Designing a nanobody against a bacterial HicA family toxin

This site on a bacterial type II toxin-antitoxin HicA family toxin poses a mixed chemical problem. Arginines, acidic residues, hydrophobic side chains and the exposed backbone of a glycine loop share one surface, and a binder must compensate for the water it strips from the polar groups.

Target sequence: MNGRQFIARVRKWARSRNLEVRFVASEGAGSHGTLYAGGRRTTVKDRKKDIGKGLLAKMLTDLGIDREDF

Starting nanobody: EVQLVESGGGLVQPGGSLRLSCAASRFPIYYYHLYWVRQAPGKGLEWVSEIEVQDNTKKYPDSVKGRFTISRDNAKNTLYLQMNSLRPEDTAVYYCAAGNGPGGDSGALPSLPYRGQGTLVTVSS

Structure prediction before any mutation:
Amino acid sequence: MNGRQFIARVRKWARSRNLEVRFVASEGAGSHGTLYAGGRRTTVKDRKKDIGKGLLAKMLTDLGIDREDF
Amino acid sequence: EVQLVESGGGLVQPGGSLRLSCAASRFPIYYYHLYWVRQAPGKGLEWVSEIEVQDNTKKYPDSVKGRFTISRDNAKNTLYLQMNSLRPEDTAVYYCAAGNGPGGDSGALPSLPYRGQGTLVTVSS
Repeated sequence: MNGRQFIARVRKWARSRNLEVRFVASEGAGSHGTLYAGGRRTTVKDRKKDIGKGLLAKMLTDLGIDREDF
Repeated sequence: EVQLVESGGGLVQPGGSLRLSCAASRFPIYYYHLYWVRQAPGKGLEWVSEIEVQDNTKKYPDSVKGRFTISRDNAKNTLYLQMNSLRPEDTAVYYCAAGNGPGGDSGALPSLPYRGQGTLVTVSS
């Protein structure tokens, strides 16, 4: 999945969990930014590029998301 | 619905200790930056402690550093404040609070979306 698809899936995951999701784009970089789920955060380096399996696992851990619930 | 409920306040002599608890329900504290704030009579809110959501870094203002310790128990969904060497100027209503942390909310204390009803701490002879 790409970064945009990841953000959308995190929003879907959060709906039933009473968690606010925000994406804050970084300056100068059109695709780069920080994704928040509640107060927890992870970096989305490029919303248009596919996320490797190792990076995906790290991003889910950062946000406190169990893989089996995602 | 989200609830934060403080307890453990009371009357204590100068030099004494209290441990405050904040039980959260339907509010998974694991996802939030956590605070203790206080309000002395006739004063505004003052932050007293914070714990960073992801790295668990703990911060205190100079007025309480070395005397107060914030902690949390994610399994019990409970936040704590251990207060030692209490002084009369520590007299206040103490609130636990939660927010999104420093990433989006500079000056977060006035804009904290979740705050309990408070517990009164009185330090007096």

Every structure and every effect on binding described here comes from computation, not measurement. Numbering is sequential along each chain. Each candidate places substitutions in the incumbent, the best binder so far.

1. H33N/E52D. In CDR1, His33 has no steady target contact; in CDR2, Glu52 forms a salt bridge with target Arg41. Predicted binding strength is higher than for the starting design, and this candidate becomes the incumbent. Asn33 grazes target Gly39, and Asp52 keeps the bridge. Binder Asp55 now also pairs with Arg41, while binder Tyr30 and Pro102 settle against target Gly64 and Tyr36, respectively. The smaller side chains may allow a closer fit, though neither earns separate credit.

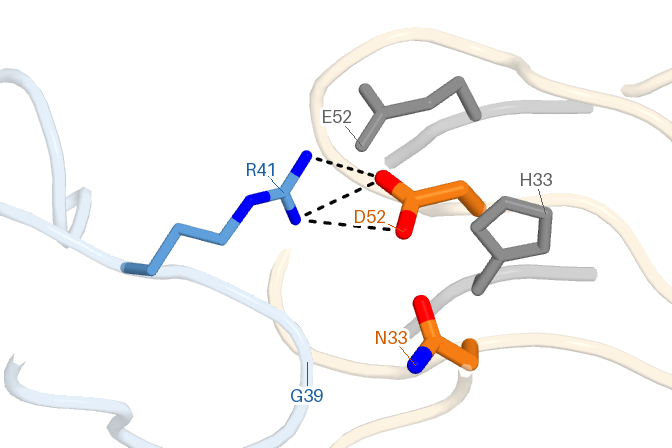
E52D and H33N near target Gly39 and Arg41, with old side chains gray, new ones orange and target residues blue. Here and below, any dashes link polar atoms that lie close in one sampled model; some don't hold up in repeat predictions, and the text doesn't count them.

2. Y31K/D55G. Tyr31 lies against target Trp13, Leu19, Arg40 and Gly64 and hydrogen-bonds to the Gly39 and Gly64 backbones; Asp55 pairs with target Arg41. The substitutions appear severely detrimental to predicted binding. No reliable pose emerges, plausibly because an aromatic anchor and a salt bridge disappear together.

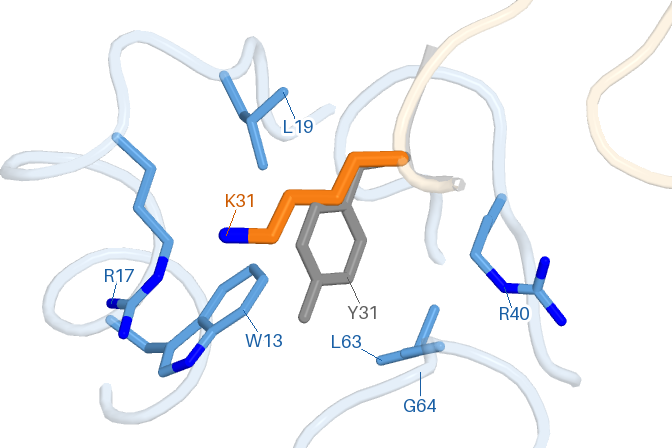
Y31K, overlaid on the earlier pose, near target Trp13, Leu19 and Arg40.

3. Y30L/D52S. Tyr30 touches target Arg40 and Gly64, its backbone hydrogen-bonding to Arg40; Asp52 pairs with target Arg41. The prediction for this variant is a large loss in affinity. Its placement is uncertain, but removing a carboxylate beside an arginine is a likely cost.

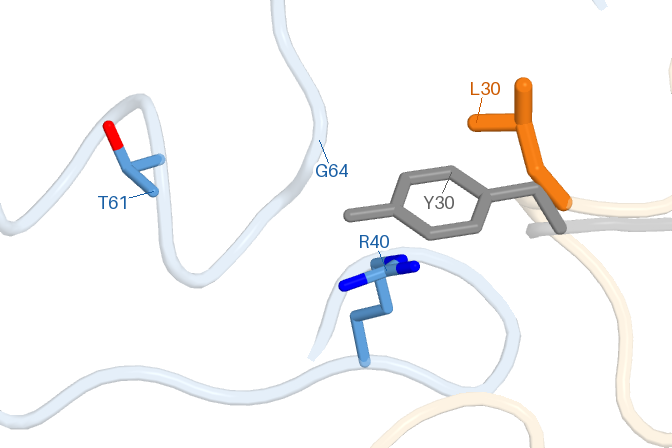
Y30L near target Arg40, Thr61 and Gly64.

4. Y32I/Q54W. Tyr32 rests on target Leu19. Gln54 lies along target Arg40 and Arg41, hydrogen-bonding to Arg41 and the Asp62 backbone. Modelled binding strength seems far lower than for the incumbent. The complex has no dependable geometry; tryptophan may be too bulky for glutamine's polar niche, although Ile32 could also contribute.

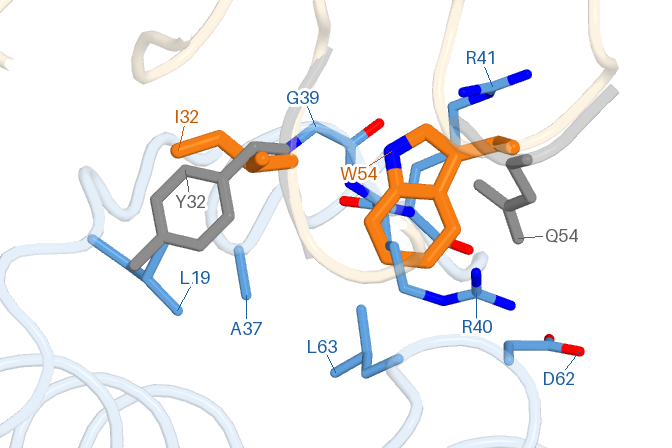
Q54W and Y32I, overlaid on the earlier pose, near target Leu19, Arg41 and Asp62.

5. N33H/V53A. Asn33 grazes target Gly39, and Val53 sits against target Gly39 and Arg40. The pair appears inconsequential for predicted binding, so the incumbent stays. His33 remains peripheral, while Ala53 trades packing against Arg40 for a backbone hydrogen bond to it, perhaps an even exchange.

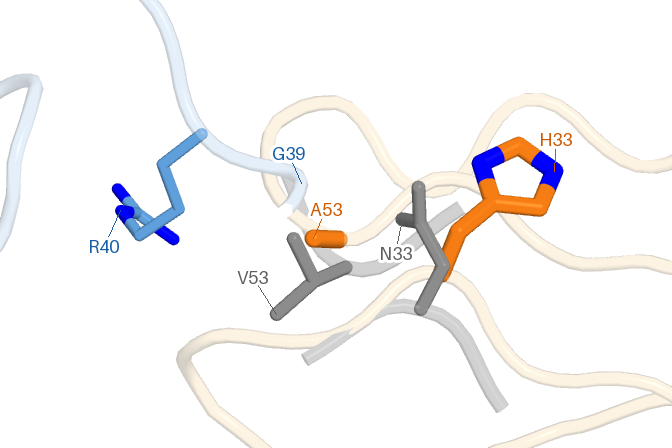
V53A and N33H near target Gly39 and Arg40.

6. N100Y/P102D. In CDR3, Asn100 skims target Asn18, Leu19, Glu20 and Gly38, while Pro102 rests on target Arg22 and Tyr36. Evaluated against the target, the variant loses computed affinity. Tyr100 contacts Glu20 and Gly38, but Asp102 only brushes Arg22. The lost proline packing may matter, and no salt bridge replaces it.

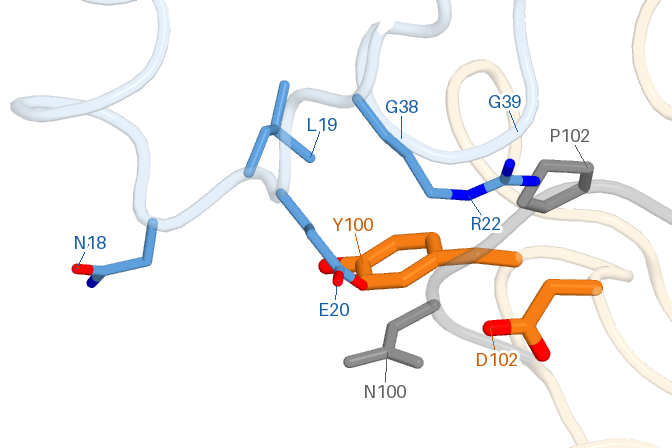
N100Y and P102D near target Glu20, Arg22 and Gly38, with the old binder overlaid on the new pose.

7. V53A/P113A. Val53 touches target Gly39 and Arg40; Pro113 in CDR3 has no steady contact. Predicted binding strength exceeds the incumbent's, and both substitutions carry forward. Ala53 again makes its backbone bond to Arg40, while Ala113 stays off the target. Altered CDR3 flexibility is possible, but the contacts do not explain the difference from candidate 5.

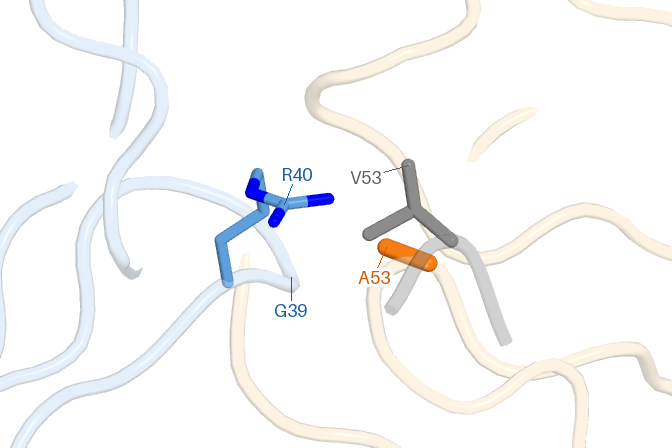
V53A near target Gly39 and Arg40.

8. D52R/G101Y. Asp52 pairs with target Arg41, and Gly101 in CDR3 skims target Glu20, Gly38 and Gly39. The change appears detrimental to modelled binding. Arg52 finds no steady partner, and Tyr101 only grazes target Arg22 and Gly38. Binder Tyr32 gains a bond to the target Asn18 backbone, but binder Asp55 loses its bridge, and Gln54 and Tyr30 lose some packing. Repulsion between Arg52 and target Arg41 is a plausible cause.

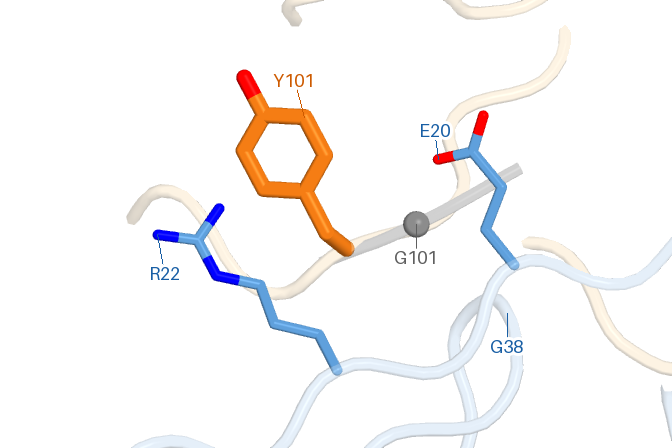
G101Y near target Glu20, Arg22 and Gly38.

9. Y30L/D52S, now in the Ala53/Ala113 background. Tyr30 contacts target Arg40 and Gly64; Asp52 bridges to target Arg41. The computed result is a loss in affinity. Leu30 touches Gly64 and bonds to Arg40 through its backbone, but Ser52 disengages and binder Asp55 also loses its bridge. Asp52 may help hold Arg41 in place for both acids.

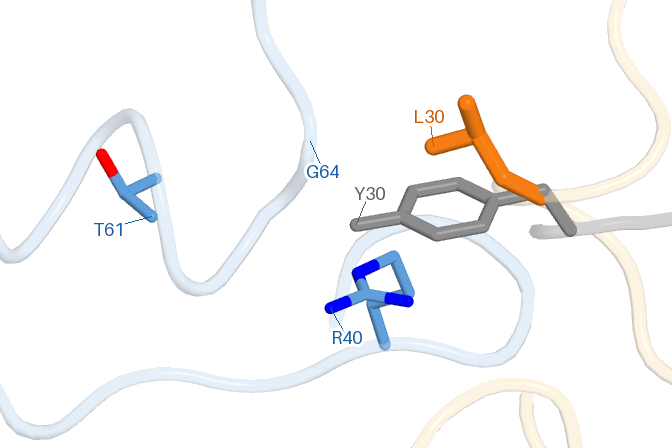
Y30L beside target Arg40, Thr61 and Gly64.

10. Y30W/D55E. Tyr30 touches target Arg40 and Gly64, and Asp55 pairs with target Arg41. Expected binding strength is lower than for the incumbent. Trp30 makes only a backbone bond to Arg40. Glu55 keeps its salt bridge, but binder Asp52 loses its own, suggesting that the longer acid disturbs the shared geometry.

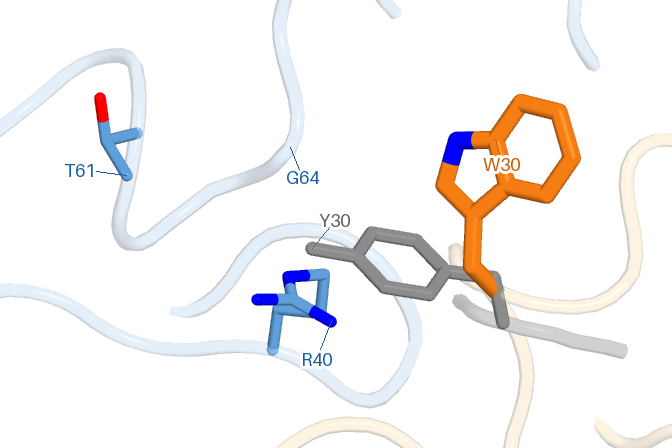
Y30W near target Arg40, Thr61 and Gly64.

11. Y30G/G101D. Tyr30 lies against target Arg40 and Gly64; Gly101 skims target Glu20 and the glycine loop. These substitutions appear harmful to predicted binding. Gly30 still bonds to Arg40 through its backbone, while Asp101 sits close to Glu20. Repulsion between the acids probably contributes, and glycine may loosen CDR1.

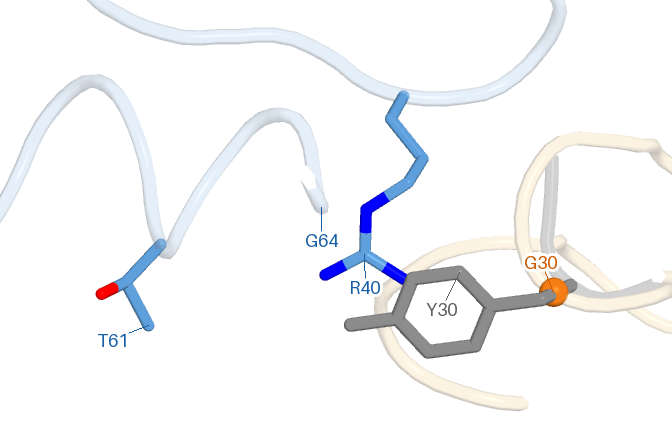
Y30G near target Arg40, Thr61 and Gly64.

12. Q54K/N100Y. Gln54 contacts target Arg40 and Arg41. Asn100 touches target Leu19 and Glu20 and bonds to the Asn18 and Glu20 backbones. The variant shows a large loss in predicted affinity, with no trustworthy pose. Lysine beside two arginines is probably unfavorable, and tyrosine may not reproduce asparagine's hydrogen bonds.

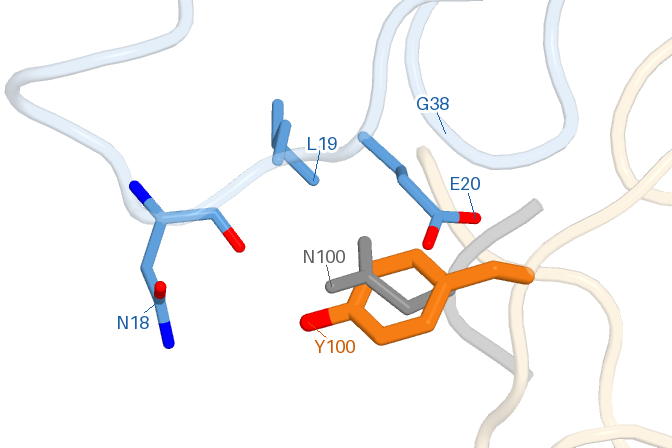
N100Y, overlaid on the earlier pose, near target Asn18, Leu19 and Glu20.

13. Y30I/N100K. Tyr30 contacts target Arg40 and Gly64, and Asn100 engages the target loop from Asn18 to Glu20. Predicted binding strength is far higher, making this the new incumbent. Ile30 bonds to Arg40 through its backbone, Lys100 pairs backbone to backbone with Glu20, and the backbone of binder Ala113 gains a bond to target Asn18. CDR3 may sit better on this loop. Lysine could also complement Glu20's charge, but no salt bridge appears, and neither substitution is tested alone.

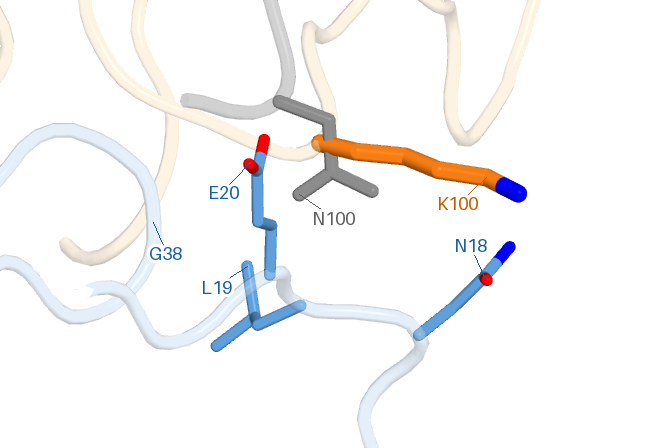
N100K near target Asn18, Leu19 and Glu20.

14. D55L/K100G. Asp55 pairs with target Arg41; Lys100 bonds to the target Glu20 backbone. The pair appears strongly detrimental to computed binding. Both new residues make only glancing contact. Binder Tyr32 and Ala113 lose their bonds to target Arg17 and Asn18, although binder Tyr31 gains one to target Gly64. Leucine cannot form the salt bridge, and glycine may leave CDR3 too mobile.

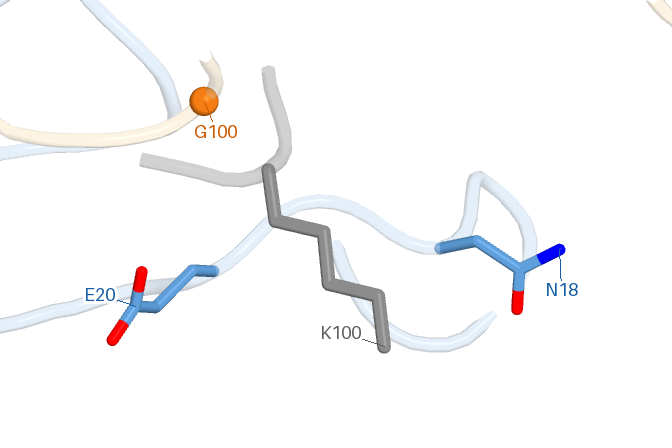
K100G near target Asn18 and Glu20.

15. Y31T/G101A. Tyr31 covers target Trp13, Leu19 and Gly64, while Gly101 grazes target Glu20, Gly38 and Gly39. The modelled outcome is a large loss in affinity. Thr31 keeps a backbone bond to Gly39 and touches target Arg40 and Gly64, but no longer reaches Trp13 or Leu19. Ala101 meets Glu20. Lost aromatic packing is the likelier explanation, though alanine may share responsibility.

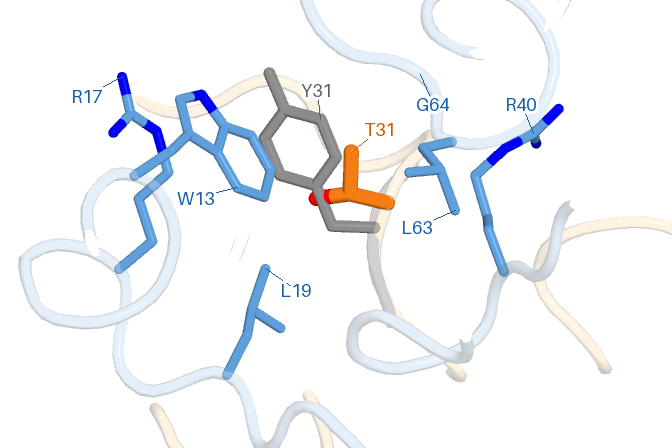
Y31T near target Trp13, Leu19, Arg40 and Gly64.

16. D55P/G101A. Asp55 bridges to target Arg41, and Gly101 skims target Glu20 and the glycine loop. Computed binding strength falls far below the incumbent's. Pro55 and Ala101 make little contact, and binder Asp52 and Gln54 lose interactions with Arg41. Binder Tyr31 gains a bond to target Gly64, apparently too little to offset the disrupted arginine network.

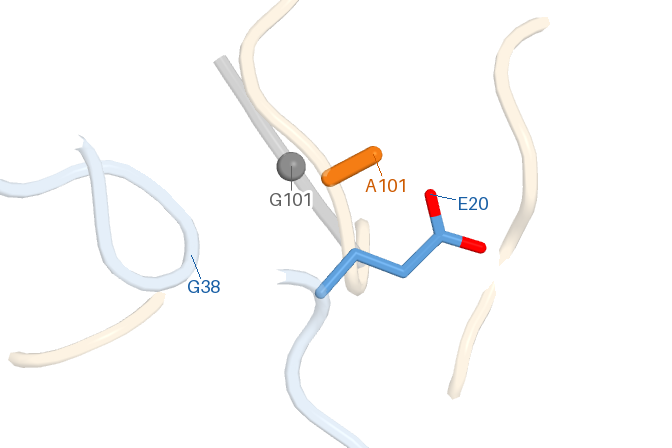
G101A near target Glu20 and Gly38.

17. G101P/Y114N. Gly101 lightly touches target Glu20, Gly38 and Gly39; Tyr114 in CDR3 brushes target Arg17 and Asn18. The substitutions appear highly damaging to predicted binding. Pro101 presses against Glu20 and Gly38, and Asn114 has no steady contact. Binder Tyr31 again gains its Gly64 bond, but binder Tyr32, Lys100 and Ala113 lose their bonds to target Arg17, Glu20 and Asn18, respectively, suggesting a reshaped CDR3.

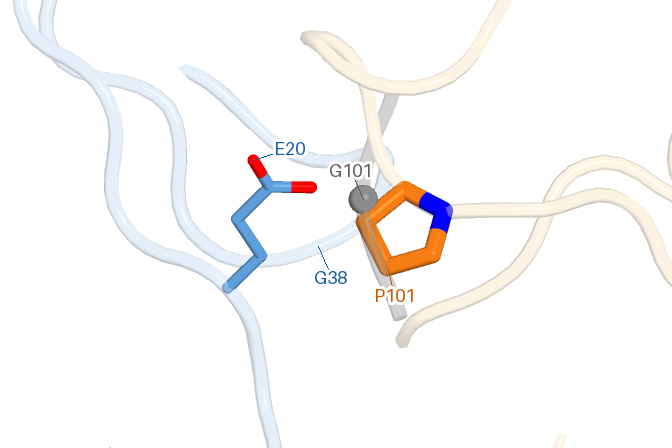
G101P near target Glu20 and Gly38.

The best design overall is candidate 13, carrying Y30I/H33N/E52D/V53A/N100K/P113A. It is predicted to bind far better than the starting nanobody, with a confidently modelled interface.

Final sequence: EVQLVESGGGLVQPGGSLRLSCAASRFPIIYYNLYWVRQAPGKGLEWVSEIDAQDNTKKYPDSVKGRFTISRDNAKNTLYLQMNSLRPEDTAVYYCAAGKGPGGDSGALPSLAYRGQGTLVTVSS

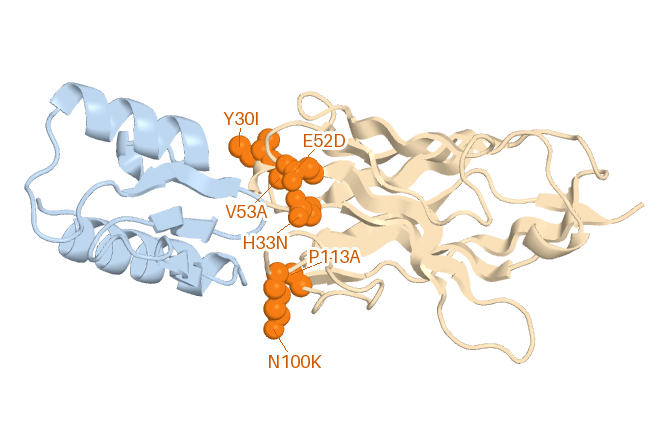
The final complex, with the target pale blue, the binder pale orange and side chains that differ from the start as orange spheres.

The predictions favor a polar network around target Arg41, with short acids at binder positions 52 and 55 and glutamine at 54. They also favor binder Tyr31 over target Trp13 and Leu19, binder Tyr32 against Leu19, and binder Pro102 against target Arg22 and Tyr36. Backbone hydrogen bonds supply much of the rest: binder Ile30 and Ala53 to target Arg40, Tyr31 to target Gly39, Lys100 to target Glu20, and Ala113 to target Asn18.

Because the substitutions come in pairs, preferences at single positions remain inferences. The predictions argue against positive charge or loss of an acid near target Arg41, an acid at binder position 101 beside target Glu20, and removal of the ring at binder position 31. They favor keeping binder Gly101, since every candidate that replaces it fares worse.